Serine acetyltransferase catalyzes the first step in making cysteine from serine. The target here is the version from Alistipes, though the sequence may cover only one domain of it. The site is a patch of short strands and neighboring loops, where valine and isoleucine side chains lie among glycines, polar groups and a few positive charges.

The target sequence: MICLDVMGAFARIFRNVFLARNSSLKFIFWFRCCKSNNRVIRTFAKIQRVRLTRKYGVQISEMCTIGPGLELPHCLPIVVHYNAKIGKNCTLHQFVTIGGNGRGKAPIIGDNCFVGAGAVIIGDIKIGNNVTVGANAVVTKDVPDNATVGGVPAKILHYNYPGMFIKNPI

The binder is a 117-residue nanobody, which starts as: EVQLVESGGGLVQTGGSLRLSCTASGSTFGFHIMGWYRQVPGTQYELVAGIFNGGRLGYEDSVKGRFTISRDNAKNTLYLQMNSLKPEDTGMYYCAGFTRGKATLSWGQGTQVTVSS

Here is the predicted structure of the unmutated complex.
Amino acid sequence: MICLDVMGAFARIFRNVFLARNSSLKFIFWFRCCKSNNRVIRTFAKIQRVRLTRKYGVQISEMCTIGPGLELPHCLPIVVHYNAKIGKNCTLHQFVTIGGNGRGKAPIIGDNCFVGAGAVIIGDIKIGNNVTVGANAVVTKDVPDNATVGGVPAKILHYNYPGMFIKNPI
Amino acid sequence: EVQLVESGGGLVQTGGSLRLSCTASGSTFGFHIMGWYRQVPGTQYELVAGIFNGGRLGYEDSVKGRFTISRDNAKNTLYLQMNSLKPEDTGMYYCAGFTRGKATLSWGQGTQVTVSS
């Protein structure tokens, strides 16, 4: 017997995508559907993703590899290079730029990372797991696991609270 | 299409000064994030100085207080004033930035800076 408890999770997702005002979940839903095995669904999803990119300024192409659990706390402009790789359970705040090096390489970001509002991550660099990037930080060098970085250019501030701001890990 | 052209490099004695220029060719100098990178032999490219969102300036610690980044929008030119040069500042200096709507750096060809002891 299929229980309504399973439907509770699906009903919440459906409500947030189609009925509610959560623009970030709507964008993420269509972004994920761009990888569907069904050609009709993929085509429709790409149209919807592009429409929402134009509406909200969230420039995350379906070419990006982004693990499950992505959170966009504010559905406001974000720019992510199409070759960027982002692990699971990451949070990207508004006005973040994840930019490539101009030679086809882009940042590789690990799991459980928090990227604060206005942060810039540039180049052929690796960001480890459980990293916190402070608001408006400019990261141009590799960041080891568990670090908190801040400033322009970013420096390691401490390792004290790895993953502290990741609220809903999967 | 925007092309970046650096100039002002050269040979200088320790303690000397150079002023690097980066001129955008094309229709619009539309960089919203821009800076100077250098490649010191045997190292990766490093950001030396940058102008970021809101006009925030950032400098690598090793050049802070000695280098000054600035821009002249009327001339479509980005500058790097380099004072109190050290042999460690020797390298190829590149102008780079993000143009409107891109997430990929556009790079100039570079200008050589050599600081003799």

Every structure and outcome below is computed rather than measured, with each swap judged by how a model rates the predicted interface. Residues are numbered sequentially along each chain, without an antibody numbering scheme.

In the starting model, the nanobody's third binding loop, CDR3, pairs its backbone with target Gly100 and rests Phe98 against target Gly99 and Ile122. From CDR2, Phe52 covers target Val138 and Val152, while CDR1 puts Ile33 against target Val120. Each mutant is made from, and compared with, the best design so far, called the template.

What does T28I+I33R do in CDR1? The mutant is predicted to bind worse. Binder position 28 has no steady contact with the target before or after. Arg33 still lies against target Val120 and adds a hydrogen bond to target Thr97, while binder Leu105 loses touch with target Asn101. A charge beside a valine may cost more than the hydrogen bond repays, but this pair cannot separate the swaps.

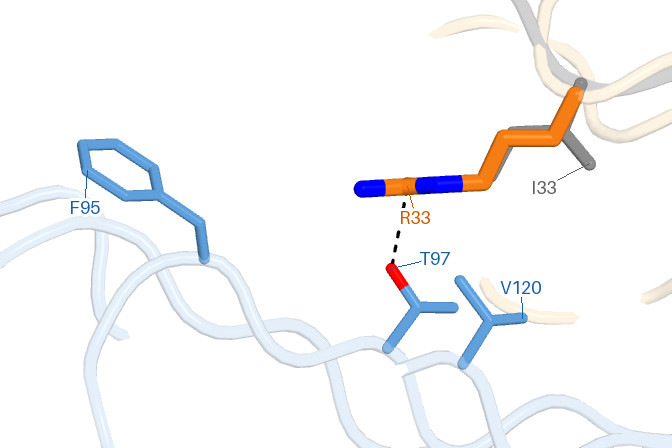
I33R beside target Phe95, Thr97 and Val120, with the old side chain in gray, the new one in orange and the target's residues in blue. Only one of the repeated predictions is pictured each time, with dashes for its possible hydrogen bonds; the text counts only contacts that most of the models share.

How does F98S fare in CDR3? It underperforms in silico. The binder's phenylalanine lies on target Gly99 and Ile122, whereas serine finds no lasting partner. Glycine leaves room for a flat ring to approach the strand, and a small polar side chain probably leaves that surface uncovered.

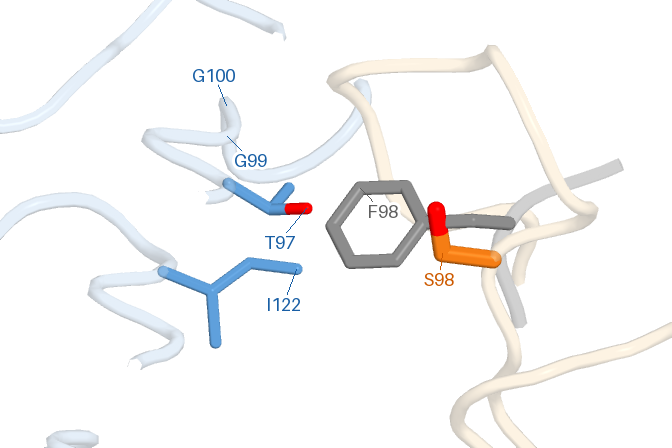
F98S with target Thr97, Gly99, Gly100 and Ile122.

And T99S, one step along the loop? The predicted effect is neutral, so the template stays. Neither threonine nor serine engages the target from here, and although binder Trp107 picks up a contact with target Arg103, it brings no clear benefit.

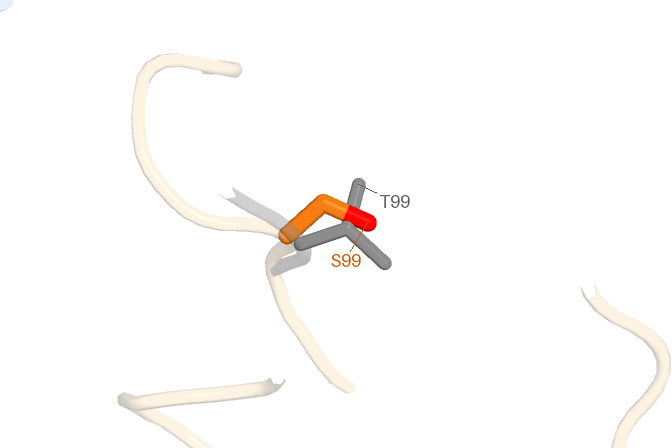
T99S, with no target residue near enough to draw.

What about I33V+L105T, spanning CDR1 and CDR3? The predicted effect is strongly negative. In the template, Ile33 touches target Val120, and Leu105 sits against target Asn101 and Ile122 while its backbone bonds to target Gly100. The mutant cannot be placed reliably on the target, so its contacts are unknown. Shrinking both hydrophobic side chains plausibly removes too much packing, but neither swap can be blamed alone.

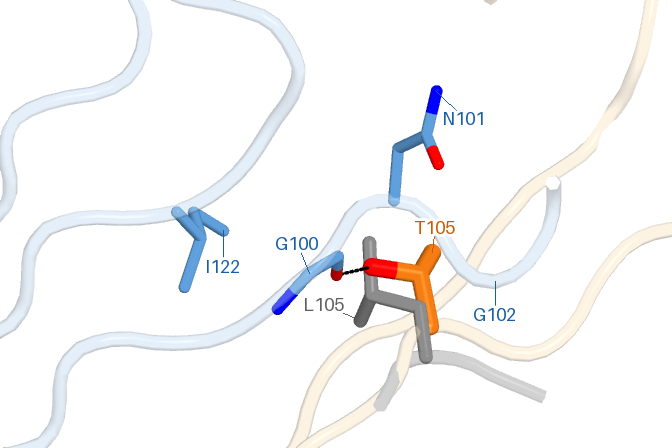
L105T with target Gly100, Asn101, Gly102 and Ile122.

What happens with G30I+H32Y in CDR1? This mutant outperforms the template in silico and replaces it. Tyr32 makes a hydrogen bond to target Thr97, where histidine had no steady contact, and position 30 stays out of contact. In CDR3, Thr104 trades its hydrogen bond to target His81 for one to the backbone of target Gly102, and settles against target Gly100. Tyrosine's longer reach is a tempting explanation, but replacing a flexible glycine could also steady the loop.

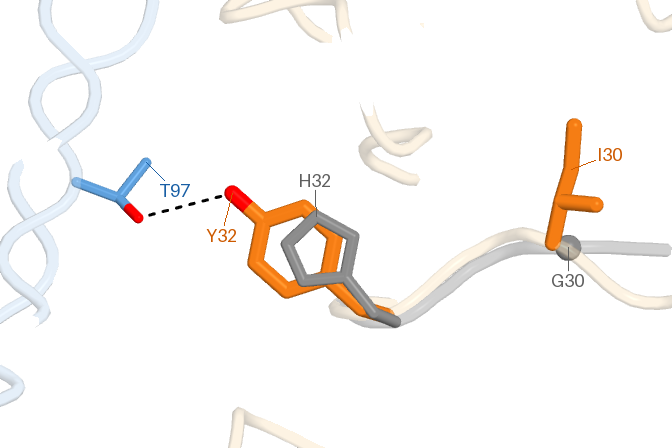
G30I+H32Y with target Thr97.

Where does R56L in CDR2 lead? The mutant is predicted to bind worse. Binder Arg56 leans on target Asn136 and donates a hydrogen bond to its backbone. A leucine side chain cannot do that, and touches target Val152 instead. The disturbance seems to spread to CDR1, where Tyr32 loses target Thr97 and Ile33 loses target Val120.

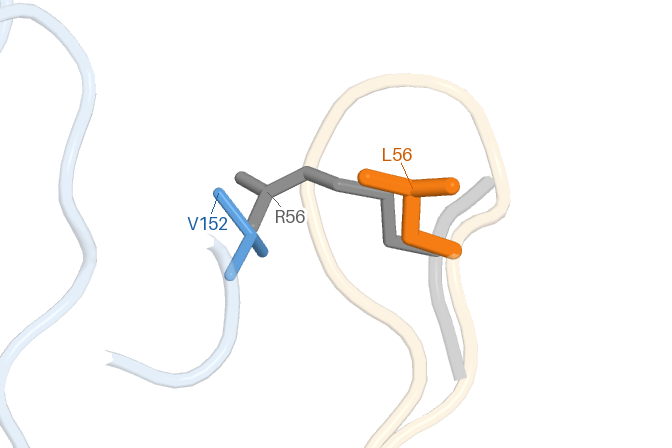
R56L near target Val152, with the old binder laid onto the new pose.

Does A103N in CDR3 make a difference? It performs about the same in silico and is not kept. Asparagine preserves alanine's contact with target His81 and its backbone bond to target Gly100, then adds packing against target Val79 and a hydrogen bond to the backbone of target Val80. However, the binder's framework residue Tyr45 lets go of target Arg103, so gains and losses may cancel.

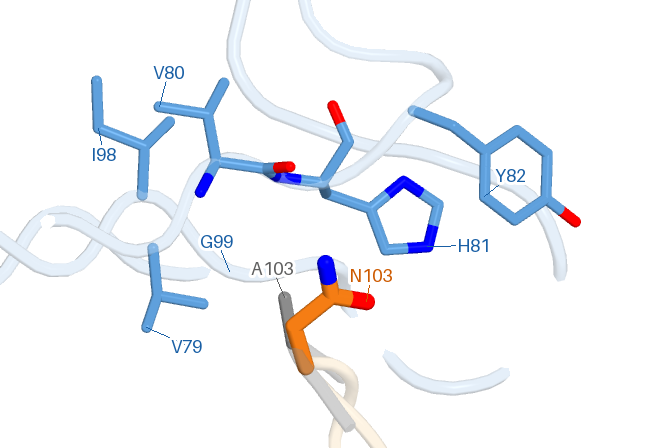
A103N among target residues including Val79, Val80 and His81.

How about Y32S+N53S, across CDR1 and CDR2? The predicted effect is negative. In the template, Tyr32 bonds to target Thr97 and Asn53 to the backbone of target Gly118, but neither serine holds a contact. Serine can form hydrogen bonds, so it may simply be too short here. Whether those lost bonds cause the decline, and which swap matters, is left open.

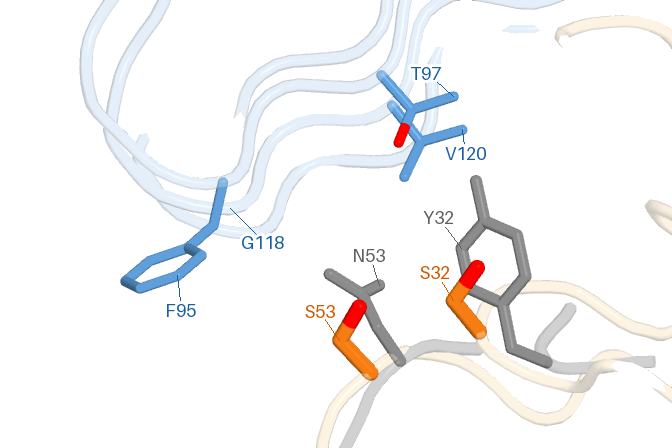
Y32S+N53S with target Phe95, Thr97, Gly118 and Val120.

What does T28I do on its own? It is predicted to bind better, and becomes the new template. The contacts do not explain why, since neither side chain at this CDR1 position steadily touches the target. The result points to I33R as the likely problem in the earlier pair, although the template has changed since then.

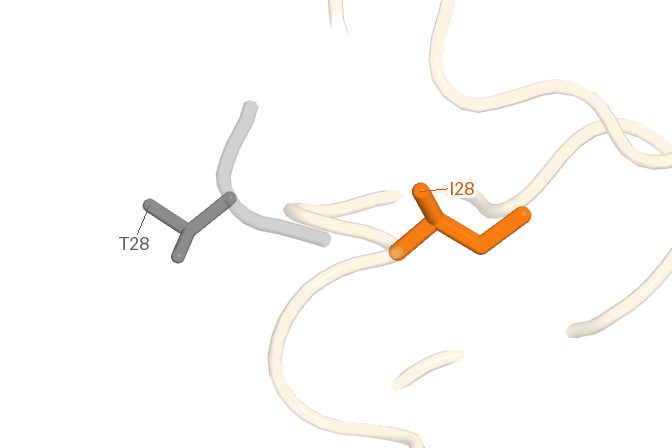
T28I, with the old binder laid onto the new pose and no target residue close enough to show.

What comes of T104S in CDR3? The predicted effect is positive, and the swap is carried forward. Serine keeps threonine's hydrogen bonds to the backbone of target Gly100 and Gly102, giving up only the packing against the latter. Meanwhile, binder Phe98 gains contact with target Val79, and binder Leu105 with target Ile122. Dropping a methyl group while keeping the hydroxyl may let the loop sit more snugly on this glycine-rich stretch.

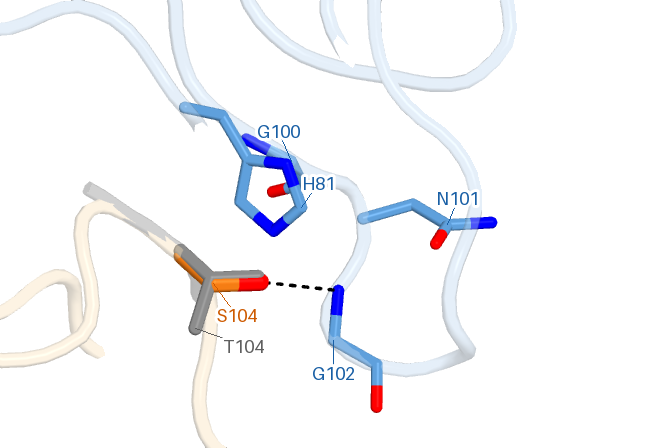
T104S with target His81, Gly100, Asn101 and Gly102.

How does CDR2 respond to F52M+R56L? The mutant underperforms by a wide margin in silico. Met52 keeps the ring's contact with target Val152 but loses target Val138. Leu56 only grazes target Pro153, where arginine bonded to the backbone of target Gly118 and Asn136. The whole binder shifts, and its Tyr32 and Asn53 lose their hydrogen bonds too. Both swaps may contribute to the damage.

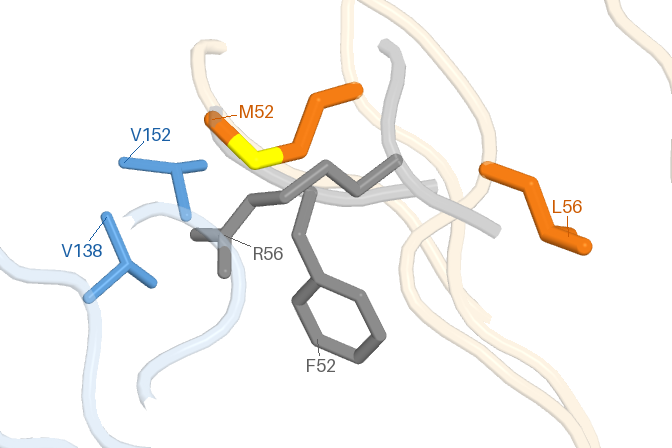
F52M+R56L near target Val138 and Val152, with the old binder laid onto the new pose.

What if the only swap is F52I? This mutant is predicted to bind far worse. Isoleucine reaches target Val138 but not Val152, whereas phenylalanine spans them. Binder Asn53 and Ser104 also lose their bonds to the target backbone, with the serine turning to target His81. Being hydrophobic is apparently not enough at this position, and the breadth of the ring seems to matter.

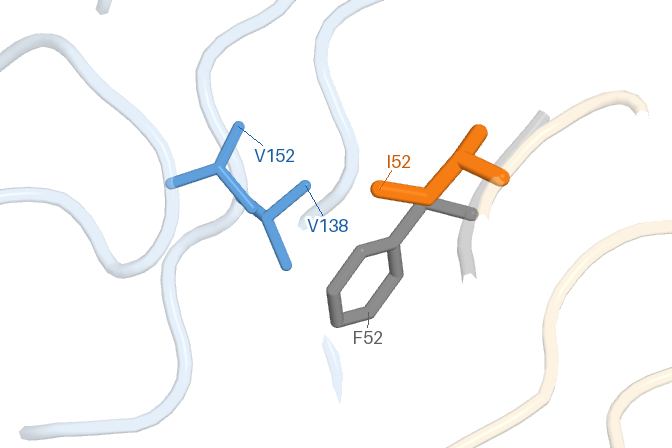
F52I with target Val138 and Val152.

How does the same exchange play out in CDR3, as F98I? Predicted binding is about unchanged, and the template keeps its phenylalanine. That ring contacts target Val79, Thr97, Gly99 and Ile122, while isoleucine merely brushes the last of them. The contacts do not explain why so much packing can go at no clear cost.

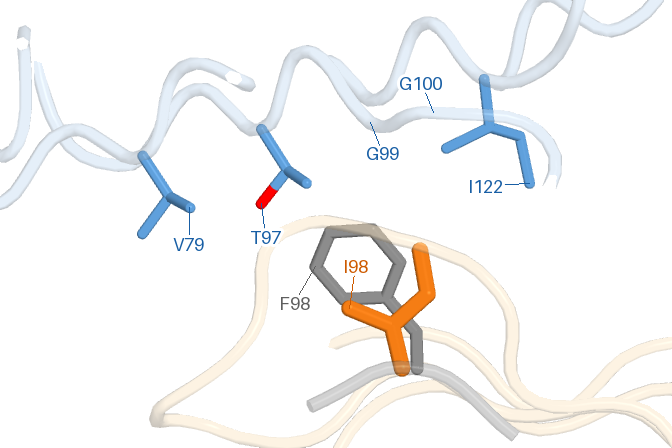
F98I with target Val79, Thr97, Gly99, Gly100 and Ile122.

What does R56L do alone on the current template? Its predicted effect is again negative. Arginine's hydrogen bonds to the backbone of target Gly118 and Asn136 disappear, and this time leucine finds no stable contact. With nothing lost elsewhere, this is cleaner evidence that a long hydrogen bond donor suits the spot. The drop is smaller than for F52M+R56L, suggesting that methionine adds a penalty of its own.

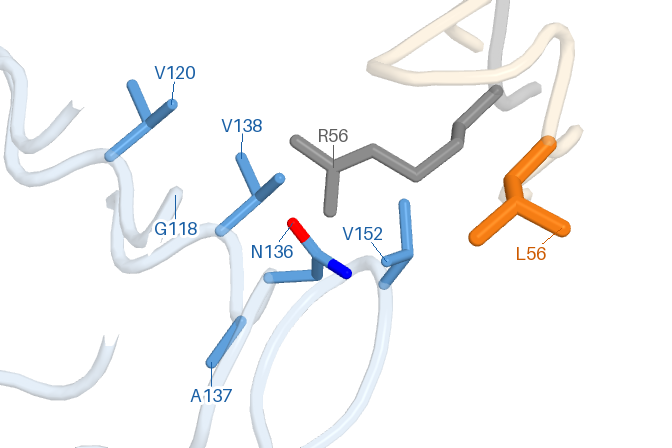
R56L among target residues including Gly118, Asn136 and Val152.

And F52V in CDR2? It heavily underperforms in silico. Valine scarcely reaches target Val138 and misses target Val152. Binder Tyr32 and Asn53 lose their hydrogen bonds, and binder Phe98 parts from target Val79. As with isoleucine, the losses extend well beyond the swap, so the ring probably helps seat the whole nanobody.

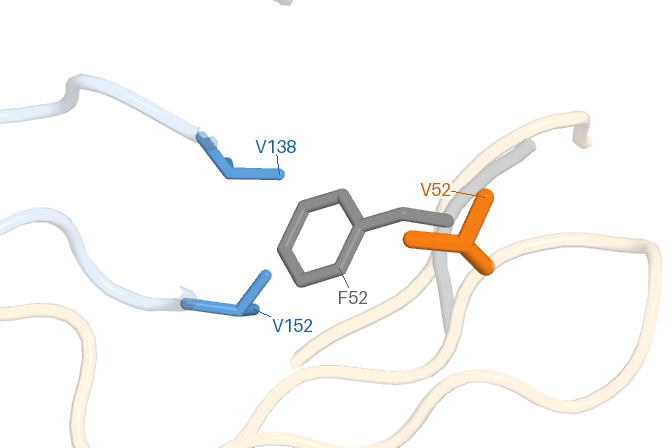
F52V with target Val138 and Val152.

Where does F98L in CDR3 land? The mutant is predicted to bind worse. Leucine retains target Ile122 but gives up target Val79, Thr97 and Gly99, and binder Ser104 loses its bond to the backbone of target Gly100. Lost packing cannot be the whole story, because isoleucine loses more and is tolerated. Leucine's different branching may disturb the rest of the loop.

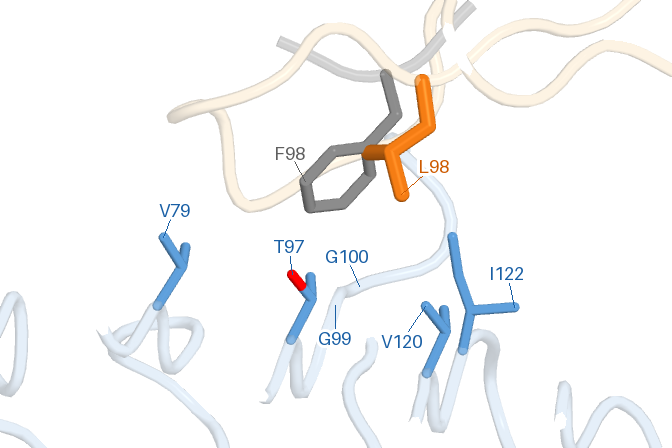
F98L among target residues including Val79, Thr97, Gly99 and Ile122.

What is the effect of S104L, further along CDR3? In the prediction, it is strongly negative. Leucine rests against target His81 and Gly102, but has no hydroxyl to maintain serine's bonds to the backbone of target Gly100 and Gly102. Binder Phe98 also comes away from target Val79 and Thr97, and binder Asn53 from target Gly118. The extra bulk likely props the loop away from a surface that suits a small polar group.

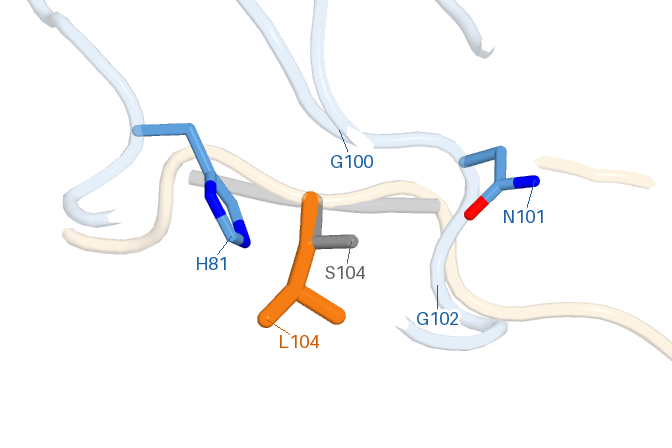
S104L with target His81, Gly100, Asn101 and Gly102.

How does Y32T fare in CDR1? It roughly matches the template in silico and is not adopted. Threonine lacks tyrosine's hydrogen bond to target Thr97, and binder Asn53 loses its bond to target Gly118. These are the same bonds that vanish in Y32S+N53S, so their loss alone probably does not explain that mutant's decline.

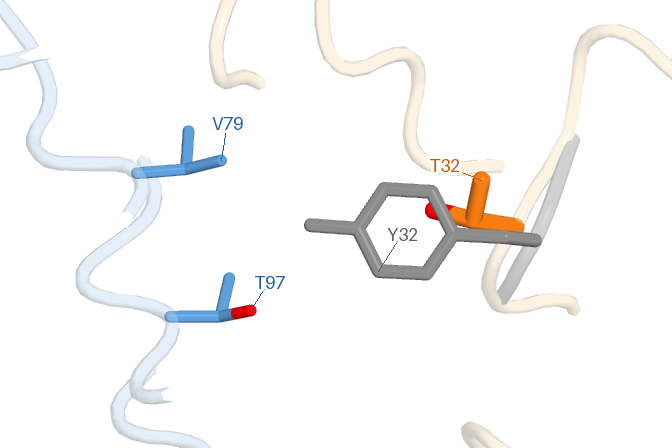
Y32T with target Val79 and Thr97.

The best design overall is T28I+G30I+H32Y+T104S. It is predicted to bind far better than the starting nanobody, and its interface is modelled with confidence.

Its sequence is: EVQLVESGGGLVQTGGSLRLSCTASGSIFIFYIMGWYRQVPGTQYELVAGIFNGGRLGYEDSVKGRFTISRDNAKNTLYLQMNSLKPEDTGMYYCAGFTRGKASLSWGQGTQVTVSS

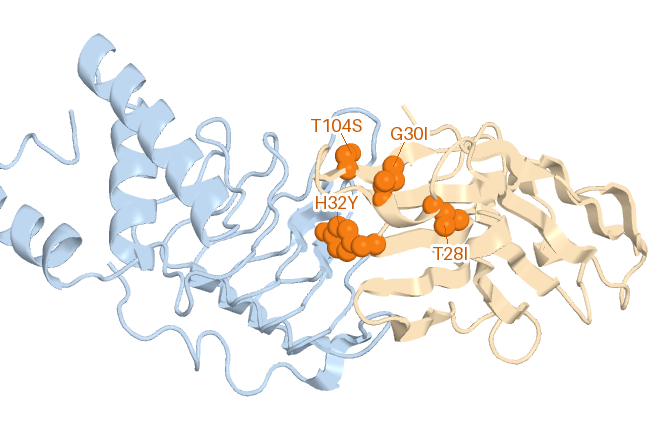
The whole final complex, with the target in pale blue, the binder in pale orange and the side chains that differ from the start as orange spheres.

So what does this target want from a binder? The predictions most clearly favor a broad aromatic ring at binder position 52, spanning target Val138 and Val152, and a small hydroxyl at position 104, bonding to the backbone of target Gly100 and Gly102. They also favor arginine at binder position 56, reaching the backbone of target Gly118 and Asn136. Phenylalanine suits binder position 98, where isoleucine is tolerated but leucine and serine fall short.

In CDR1, the predictions favor Ile28, for reasons the contacts do not reveal, and Ile30 together with Tyr32, although threonine serves about as well at 32. Binder Ile33 and Leu105 seem best left large and hydrophobic against target Val120 and Ile122, on evidence from paired swaps only. The framework's salt bridges, Glu60 to target Lys141 and Asp61 to target Lys155, are present in both the starting and final models but remain untested. The main things to avoid are aliphatic replacements for the binder's Phe52 and leucine in place of its Arg56 or Ser104, where a polar group meets the target's backbone.